# Changes to an antibody Fv against an MmcQ/YjbR family protein

The target is an MmcQ/YjbR family DNA-binding protein from Coprobacillus cateniformis.

Target sequence: MKTRQEIITYCLTYQNVYEDYPFSDTNWTCMRHHENHKIFAWIFERNGSIWVNVKGTKGWLDFFREKYKSVVPGYHLSKEHWNSIILDGTVDPKDIEIMIQESYDITLVKRKRK

Starting Fv, numbered sequentially along each chain: VH: EVQLVQSGAEVKKPGESLKISCRGSGYTSTNHMDGWVRQMPGKGLEWMGIIVPLIDITRYSPSFQGQVTISADKSINTAYLQWSSLKASDTAMYYCARTDLKKVKKLSNKEYWGQGTLVTVSS VL: DIQMTQSPSSLSASVGDRVTITCRASQSFTLSLNWYQQKPGKTPKLLIYAASKLYSGVPSRFSGSGSGTDFTLTISSLQPEDFATYYCQQTLNLSMYSFGQGTKVEIK

Structure prediction before any mutation:
Amino acid sequence: MKTRQEIITYCLTYQNVYEDYPFSDTNWTCMRHHENHKIFAWIFERNGSIWVNVKGTKGWLDFFREKYKSVVPGYHLSKEHWNSIILDGTVDPKDIEIMIQESYDITLVKRKRK
Amino acid sequence: EVQLVQSGAEVKKPGESLKISCRGSGYTSTNHMDGWVRQMPGKGLEWMGIIVPLIDITRYSPSFQGQVTISADKSINTAYLQWSSLKASDTAMYYCARTDLKKVKKLSNKEYWGQGTLVTVSS
Amino acid sequence: DIQMTQSPSSLSASVGDRVTITCRASQSFTLSLNWYQQKPGKTPKLLIYAASKLYSGVPSRFSGSGSGTDFTLTISSLQPEDFATYYCQQTLNLSMYSFGQGTKVEIK
């Protein structure tokens, strides 16, 4: 997985999600839950590669930063809650899927008011 | 009208190979995922696995990993389910199911089912 | 993998009855659950997705609820065409889709 379309298509395999462009700059694709409209992935081009920002728990964020040179603290996001995955071919696709899955799960937090 | 058309019923002997097909016709998105479902006679539905042809992802249920091969030919909008050596216990109805993924503003992805392919394996 | 257990395995009901079917997961997940209807000799039909969302063209007498491990399909007023077998399906990720064993809804 290296292209914008590949990551968008993979994210669309998750239930009840949609692709959105919240800025006039369409370089910034976000993938949202339809249930609560929270973003579980940001997809953008930077420095000639596609980058994917994913939310994670501290243990998993640290684990993947240690495992991969191309997994770094979240670009333009909280470094305590987000990683950036640089899609340069060095990150195992199965681990990309794991990181996206975690982001999907933790952003679909139950927000039942009353 | 969008349809998934599966290949016809098969009668086979144990040890024979088989490849069954599921072809999208009508106005079907090229951005989709195709799942295979087994239903043994008188039994419930069993998920076998899924393919996302555009990104070359194939995933199997643990019970079917190594037992079947799921593949696709994008040029003819067709998914396949394949056995290298059939067993009598493979006797079942096999359904393909397609989820359309090219929906930016849709509330739900469209889902389509093939009519089923009956496979009978007996000596 | 996640095992899905439906209850009851079968039930008898009359037209107009409220019918409730439950699905319990062996592991907690949020809302990645579908409900299907299948009549003898027919292909399955999607009724409910994302635990509670009504699929296009499905009558409003069908509803879904629940999260975590416990999910419910409700038919508010059973119609003649609703006598069928119903399946829950968990869809947490592409490798972990699984069906419940089914619930047969019969006349009387």

All structures and binding effects described here are computed predictions rather than measurements.

## 1. CDR-H2, H3 and L3

Heavy-chain Val52Thr and light-chain Leu94Gly replace residues resting against target Thr13, while heavy-chain Asn109Met replaces one grazing target Leu12. As a result, much predicted affinity is lost. Thr52 and Gly94 only brush Thr13, Met109 finds no lasting partner, and the Fv repositions. Reduced hydrophobic cover over Thr13 is a plausible cause.

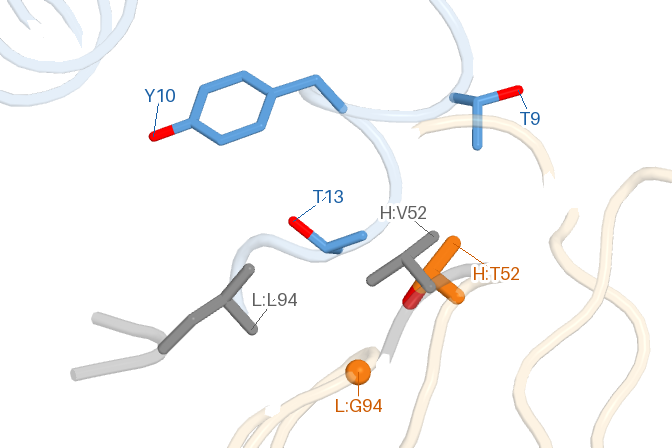
Heavy-chain Val52Thr and light-chain Leu94Gly near target Thr9, Tyr10 and Thr13, with old side chains gray, new ones orange and target residues blue. Throughout, dashed lines are the polar contacts of just the one model drawn; only those that persist from model to model count as bonds in the text.

## 2. CDR-H3 and L1

Heavy-chain Leu107Ile alters a slight contact with target His34. Light-chain Ser32Asp and Asn34Gly replace residues skimming target Gln15 and, for Ser32, Tyr104. Set against the running best, this variant is a much weaker predicted binder. Ile107 remains marginal, Asp32 and Gly34 disengage, and light-chain Ala50 leaves target Asn16, suggesting a loosened light-chain side.

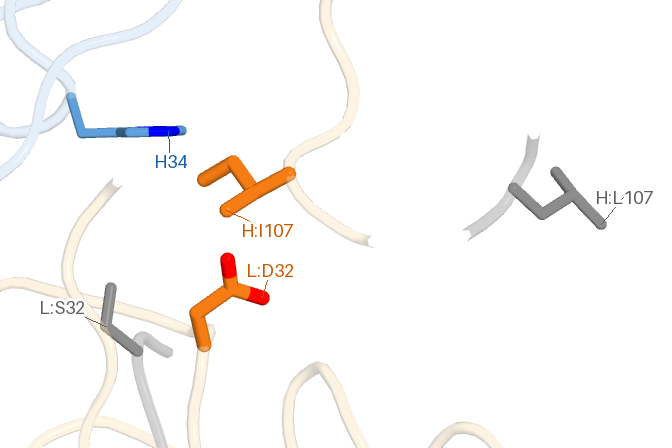
Light-chain Ser32Asp and heavy-chain Leu107Ile with target His34, the old binder overlaid on the new pose.

## 3. CDR-H3

Heavy-chain Leu107Pro and Asn109Lys replace residues that lightly touch target His34 and Leu12, respectively. Predicted binding moves upward, and both changes enter the running best. Pro107 settles against His34, Lys109 hydrogen-bonds to target Gln15, and the heavy-chain Lys105 backbone bonds to His34. Proline may steady the loop while lysine adds reach, apparently outweighing the packing lost at heavy-chain Val52 and Ile57.

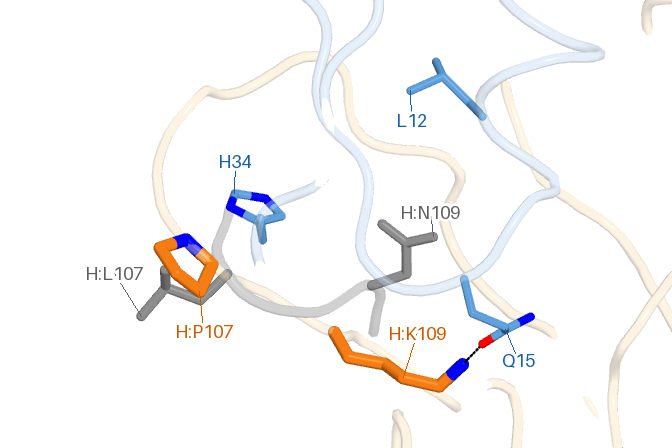
Heavy-chain Leu107Pro and Asn109Lys with target Leu12, Gln15 and His34.

## 4. CDR-H3 and L3

Heavy-chain Pro107Leu restores leucine beside target His34, and light-chain Leu94Asn makes a contact with target Thr13 polar. Predicted binding trails far behind the running best. Both contacts persist, and Asn94 adds a hydrogen bond. However, heavy-chain Lys105 and Lys103 lose their bonds to target His34 and Gln5, consistent with proline having organized CDR-H3.

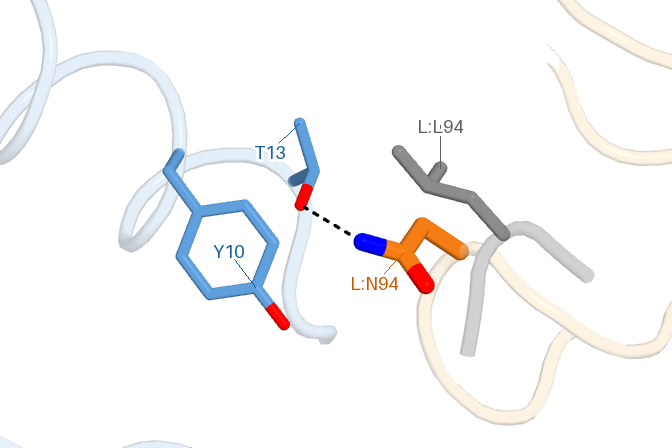
Light-chain Leu94Asn with target Tyr10 and Thr13.

## 5. CDR-H1, H3 and L3

Heavy-chain Asn31Leu removes a hydrogen bond to target Thr9, and light-chain Thr91Asp alters a contact with target Gln15. Heavy-chain Lys105Pro replaces a residue that lies along target Tyr18, salt-bridges Asp20 and bonds to His34 through its backbone. Owing to these changes, the modelled complex weakens greatly. No reliable placement emerges, so lost polar anchors are only a possible explanation.

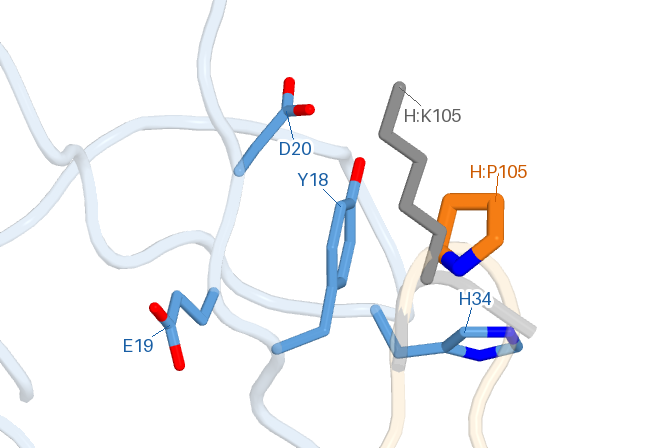
Heavy-chain Lys105Pro with target Tyr18, Glu19, Asp20 and His34.

## 6. CDR-H1, L1 and L3

Heavy-chain Asn31Asp and light-chain Thr30Ser and Leu94Met alter contacts with target Thr9, Leu108 and Thr13, respectively. The predicted effect is a large impairment. All keep their partners, with Asp31 also bonding to target Gln5 and Met94 reaching Tyr10. These local contacts do not explain the result, though heavy-chain Lys105 loses its hold on target Tyr18 and His34.

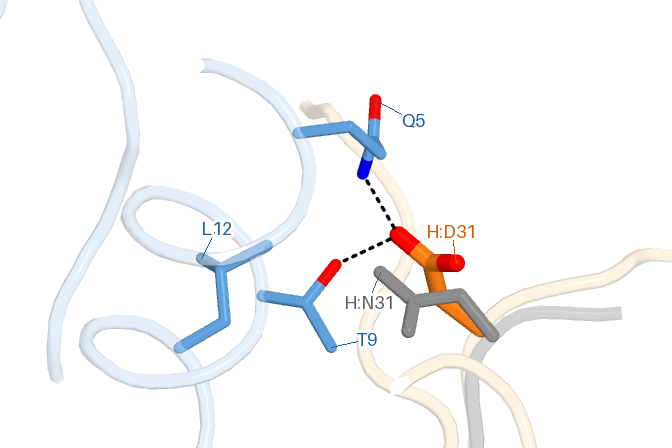
Heavy-chain Asn31Asp with target Gln5, Thr9 and Leu12.

## 7. CDR-L1 and L3

Light-chain Thr30Ile, Ser32Thr and Asn93Phe replace residues touching target Leu108, Gln15 and, faintly, Gln101. Predicted affinity falls sharply as a result. Phe93 meets target Tyr14 and Gln101, and Thr32 retains Gln15, but Ile30 disengages and light-chain Leu31 and Lys53 release target Glu35. The added bulk may displace CDR-L1.

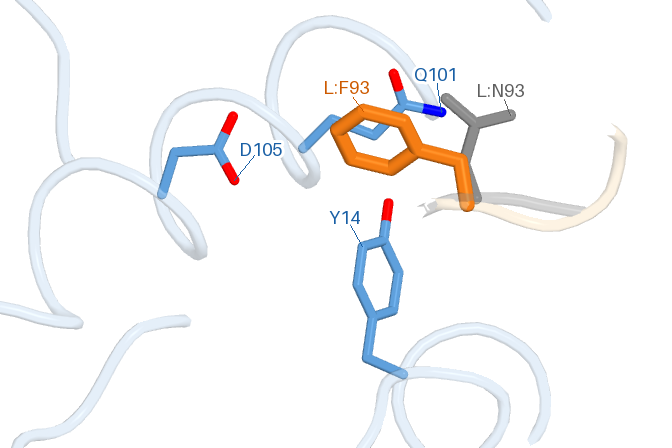
Light-chain Asn93Phe with target Tyr14, Gln101 and Asp105.

## 8. CDR-L1 and L3

Light-chain Phe29Trp changes a residue without lasting target contact, while Thr91Val and Tyr97Phe remove hydroxyls at target Gln15, to which Tyr97 hydrogen-bonds. This variant is predicted to bind far more weakly than the running best. Val91 still meets Gln15, but Phe97 and Trp29 hold nothing, and light-chain contacts with target Glu35 disappear. The Gln15 amide probably prefers polar partners.

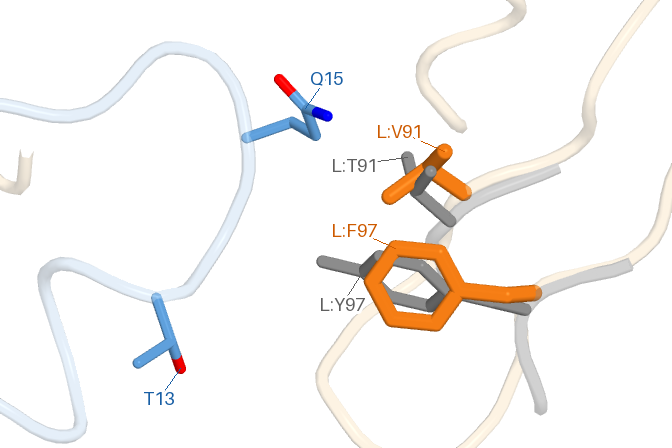
Light-chain Thr91Val and Tyr97Phe with target Thr13 and Gln15.

## 9. CDR-H2 and H3

Heavy-chain Leu101Gln replaces a side chain nestled against target Leu12 and Thr13. Heavy-chain Ile57Phe and Lys106Pro alter slight contacts, the former with target Tyr10 and Glu97, the latter with His34. The predicted direction of binding is steeply downward. The Fv cannot be placed reliably; glutamine may suit the nonpolar patch poorly, or a second proline may distort the loop.

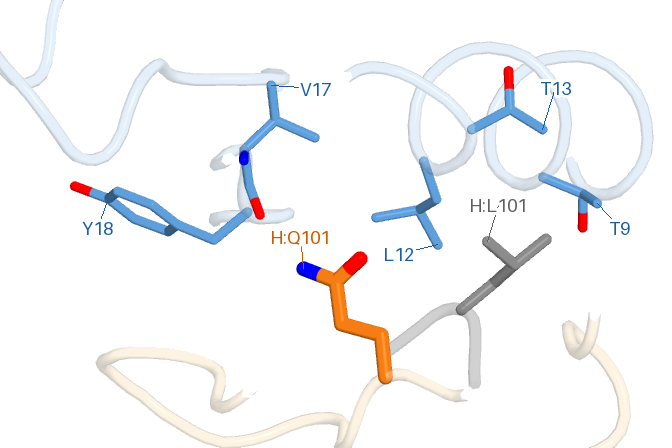
Heavy-chain Leu101Gln overlaid on the earlier pose, with target Thr9, Leu12, Thr13, Val17 and Tyr18.

## 10. CDR-L1 and L3

Light-chain Leu31Ile alters contacts with target Glu35 and Leu108, and light-chain Leu92Arg one with target Gln101. Predicted binding resembles that of the running best, which is retained. Arg92 keeps Gln101 and salt-bridges target Asp105, while Ile31 keeps only Leu108. Gains and losses may cancel.

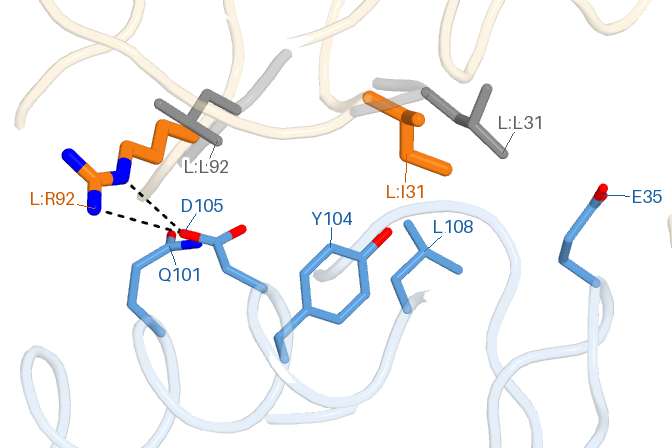
Light-chain Leu92Arg and Leu31Ile with target Glu35, Gln101, Tyr104, Asp105 and Leu108.

## 11. CDR-H3 and L3

Heavy-chain Leu101Tyr enlarges the residue against target Leu12 and Thr13, and light-chain Asn93Gly removes a side chain grazing target Gln101. With these changes, the predicted complex weakens markedly. Tyr101 extends to target Thr9 and the Gly93 backbone bonds to Gln101, but the Fv moves, giving up heavy-chain bonds to target Gln5 and His34. The ring may be too large here.

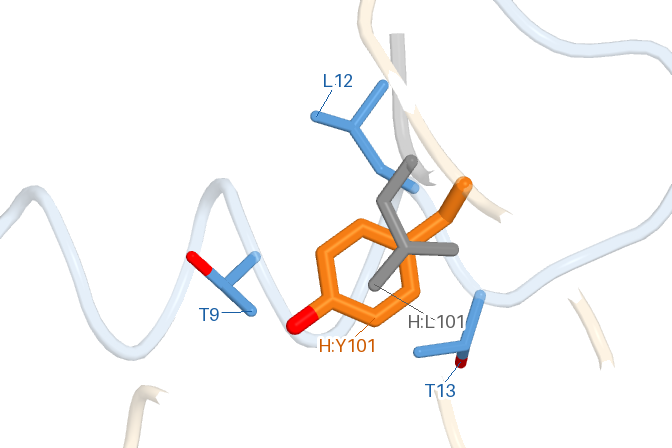
Heavy-chain Leu101Tyr with target Thr9, Leu12 and Thr13.

## 12. CDR-H3, L2 and L3

Heavy-chain Val104Thr alters slight contacts with target Tyr18 and His34. Light-chain Lys53Asn removes a salt bridge to target Glu35, and light-chain Leu92Gln replaces a residue against target Gln101. The prediction is a clear improvement, and all three changes are carried forward. Gln92 hydrogen-bonds to target Asp105, Thr104 stays peripheral, and Asn53 brushes target Asn16. Heavy-chain Val52 and Ile57 regain target Thr13 and Tyr10. The new bond and restored packing may both contribute.

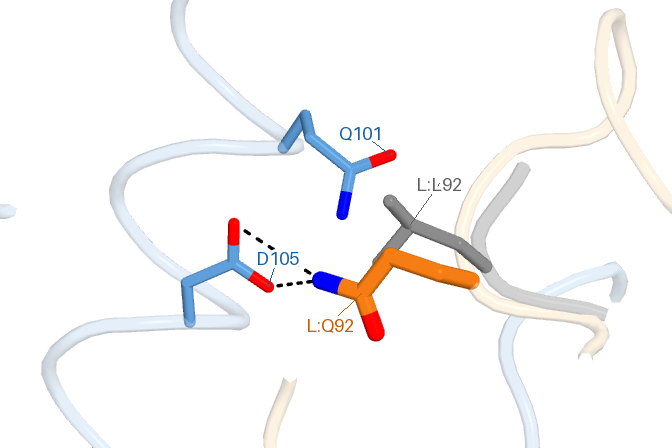
Light-chain Leu92Gln with target Gln101 and Asp105.

## 13. CDR-H2, H3 and light-chain framework

Heavy-chain Ile55Thr and Leu101Glu replace hydrophobic residues covering target Glu6, Thr9 and Tyr10, and target Leu12 and Thr13, respectively. Light-chain Tyr49Asn alters a faint contact with target Asn16. Together they cost much predicted affinity. No dependable binding mode remains, plausibly because polar groups now face a surface that rewards nonpolar packing.

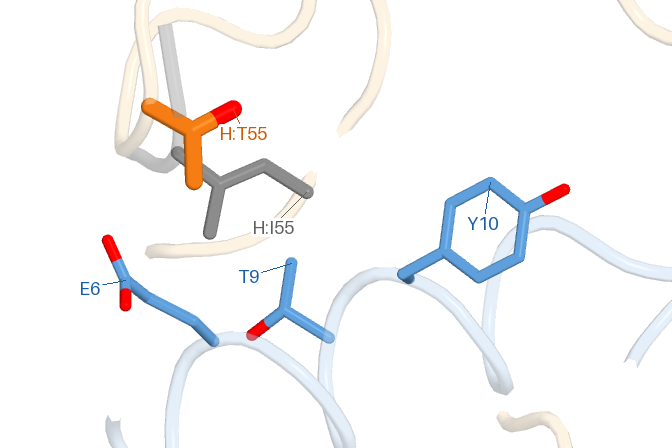
Heavy-chain Ile55Thr overlaid on the earlier pose, with target Glu6, Thr9 and Tyr10.

## 14. CDR-H1, H3 and L1

Heavy-chain Met33Tyr and light-chain Thr30Tyr put rings at contacts with target Thr13 and with Leu108 and Val109, respectively. Heavy-chain Lys105Leu replaces the link to target Tyr18, Asp20 and His34. Against the running best, this variant is a far weaker predicted binder. Tyr33 keeps Thr13 and Tyr30 only Leu108, while Leu105 makes glancing contacts. The missing salt bridge and lapsed packing at heavy-chain Val52 and Ile57 are likely contributors.

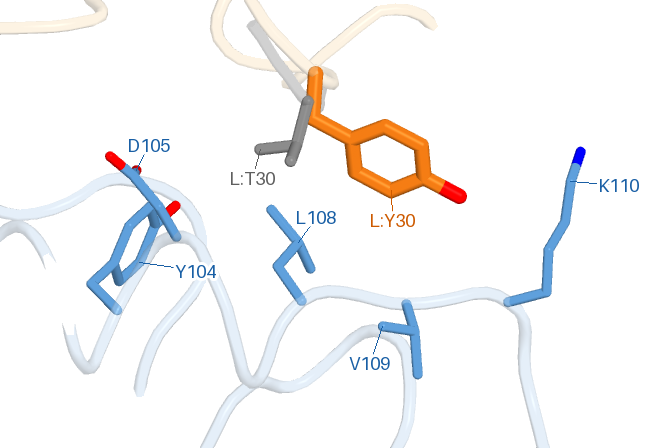
Light-chain Thr30Tyr with target Tyr104, Asp105, Leu108, Val109 and Lys110.

## 15. CDR-H3 and L3

Heavy-chain Lys103Arg and Lys105Ser replace salt-bridge partners of target Glu19 and Asp20, and light-chain Leu94Asp puts a charge beside target Thr13. Predicted binding moves strongly downward. Arg103 preserves its bridge, but Ser105 retains only target Tyr18 and Asp94 leaves Thr13. The latter two changes probably matter most.

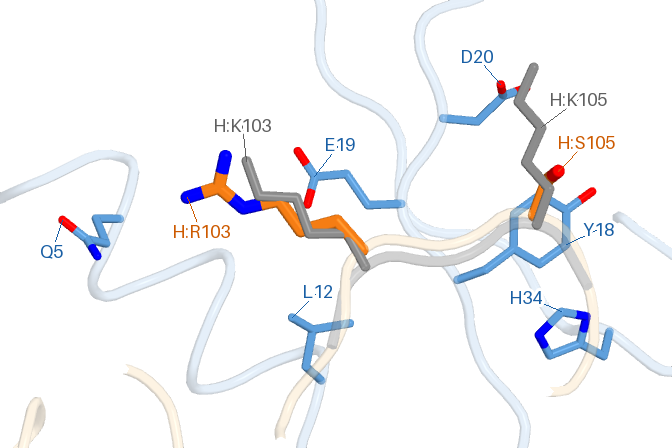
Heavy-chain Lys103Arg and Lys105Ser with target Gln5, Leu12, Tyr18, Glu19, Asp20 and His34.

## Final design

Variant 12 is the best overall, carrying heavy-chain Val104Thr, Leu107Pro and Asn109Lys with light-chain Lys53Asn and Leu92Gln. Its interface is confidently modelled, and its predicted binding far exceeds that of the start.

Final sequence: VH: EVQLVQSGAEVKKPGESLKISCRGSGYTSTNHMDGWVRQMPGKGLEWMGIIVPLIDITRYSPSFQGQVTISADKSINTAYLQWSSLKASDTAMYYCARTDLKKTKKPSKKEYWGQGTLVTVSS VL: DIQMTQSPSSLSASVGDRVTITCRASQSFTLSLNWYQQKPGKTPKLLIYAASNLYSGVPSRFSGSGSGTDFTLTISSLQPEDFATYYCQQTQNLSMYSFGQGTKVEIK

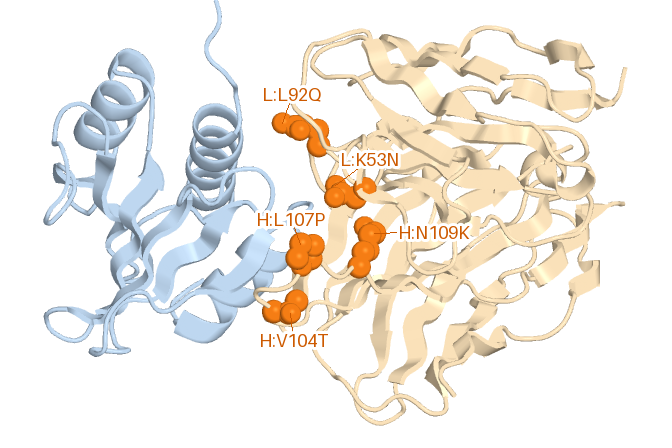
The final complex, with the target pale blue, the binder pale orange and side chains differing from the start as orange spheres.

## What the target wants

Because changes always came in groups, preferences at single positions are inferences. The predictions favor aliphatic cover of the target helix from Glu6 to Thr13, supplied by heavy-chain Met33, Val52, Ile55, Ile57 and Leu101 and light-chain Leu94. Light-chain Thr30 and Leu31 cover target Leu108.

Around this core, they favor positive charges at heavy-chain 59, 103 and 105, facing target Glu97, Glu19 and Asp20, and proline at heavy-chain 107 against target His34. Hydrogen-bond donors suit heavy-chain 31 at target Thr9, heavy-chain 109 and light-chain 97 at Gln15, and light-chain 92 at Asp105. The salt bridge to target Glu35 appears dispensable.

The predictions discourage replacing heavy-chain Leu101 or Lys105 or light-chain Leu94, removing hydroxyls around target Gln15, and adding bulk that gains local contacts while dislodging others.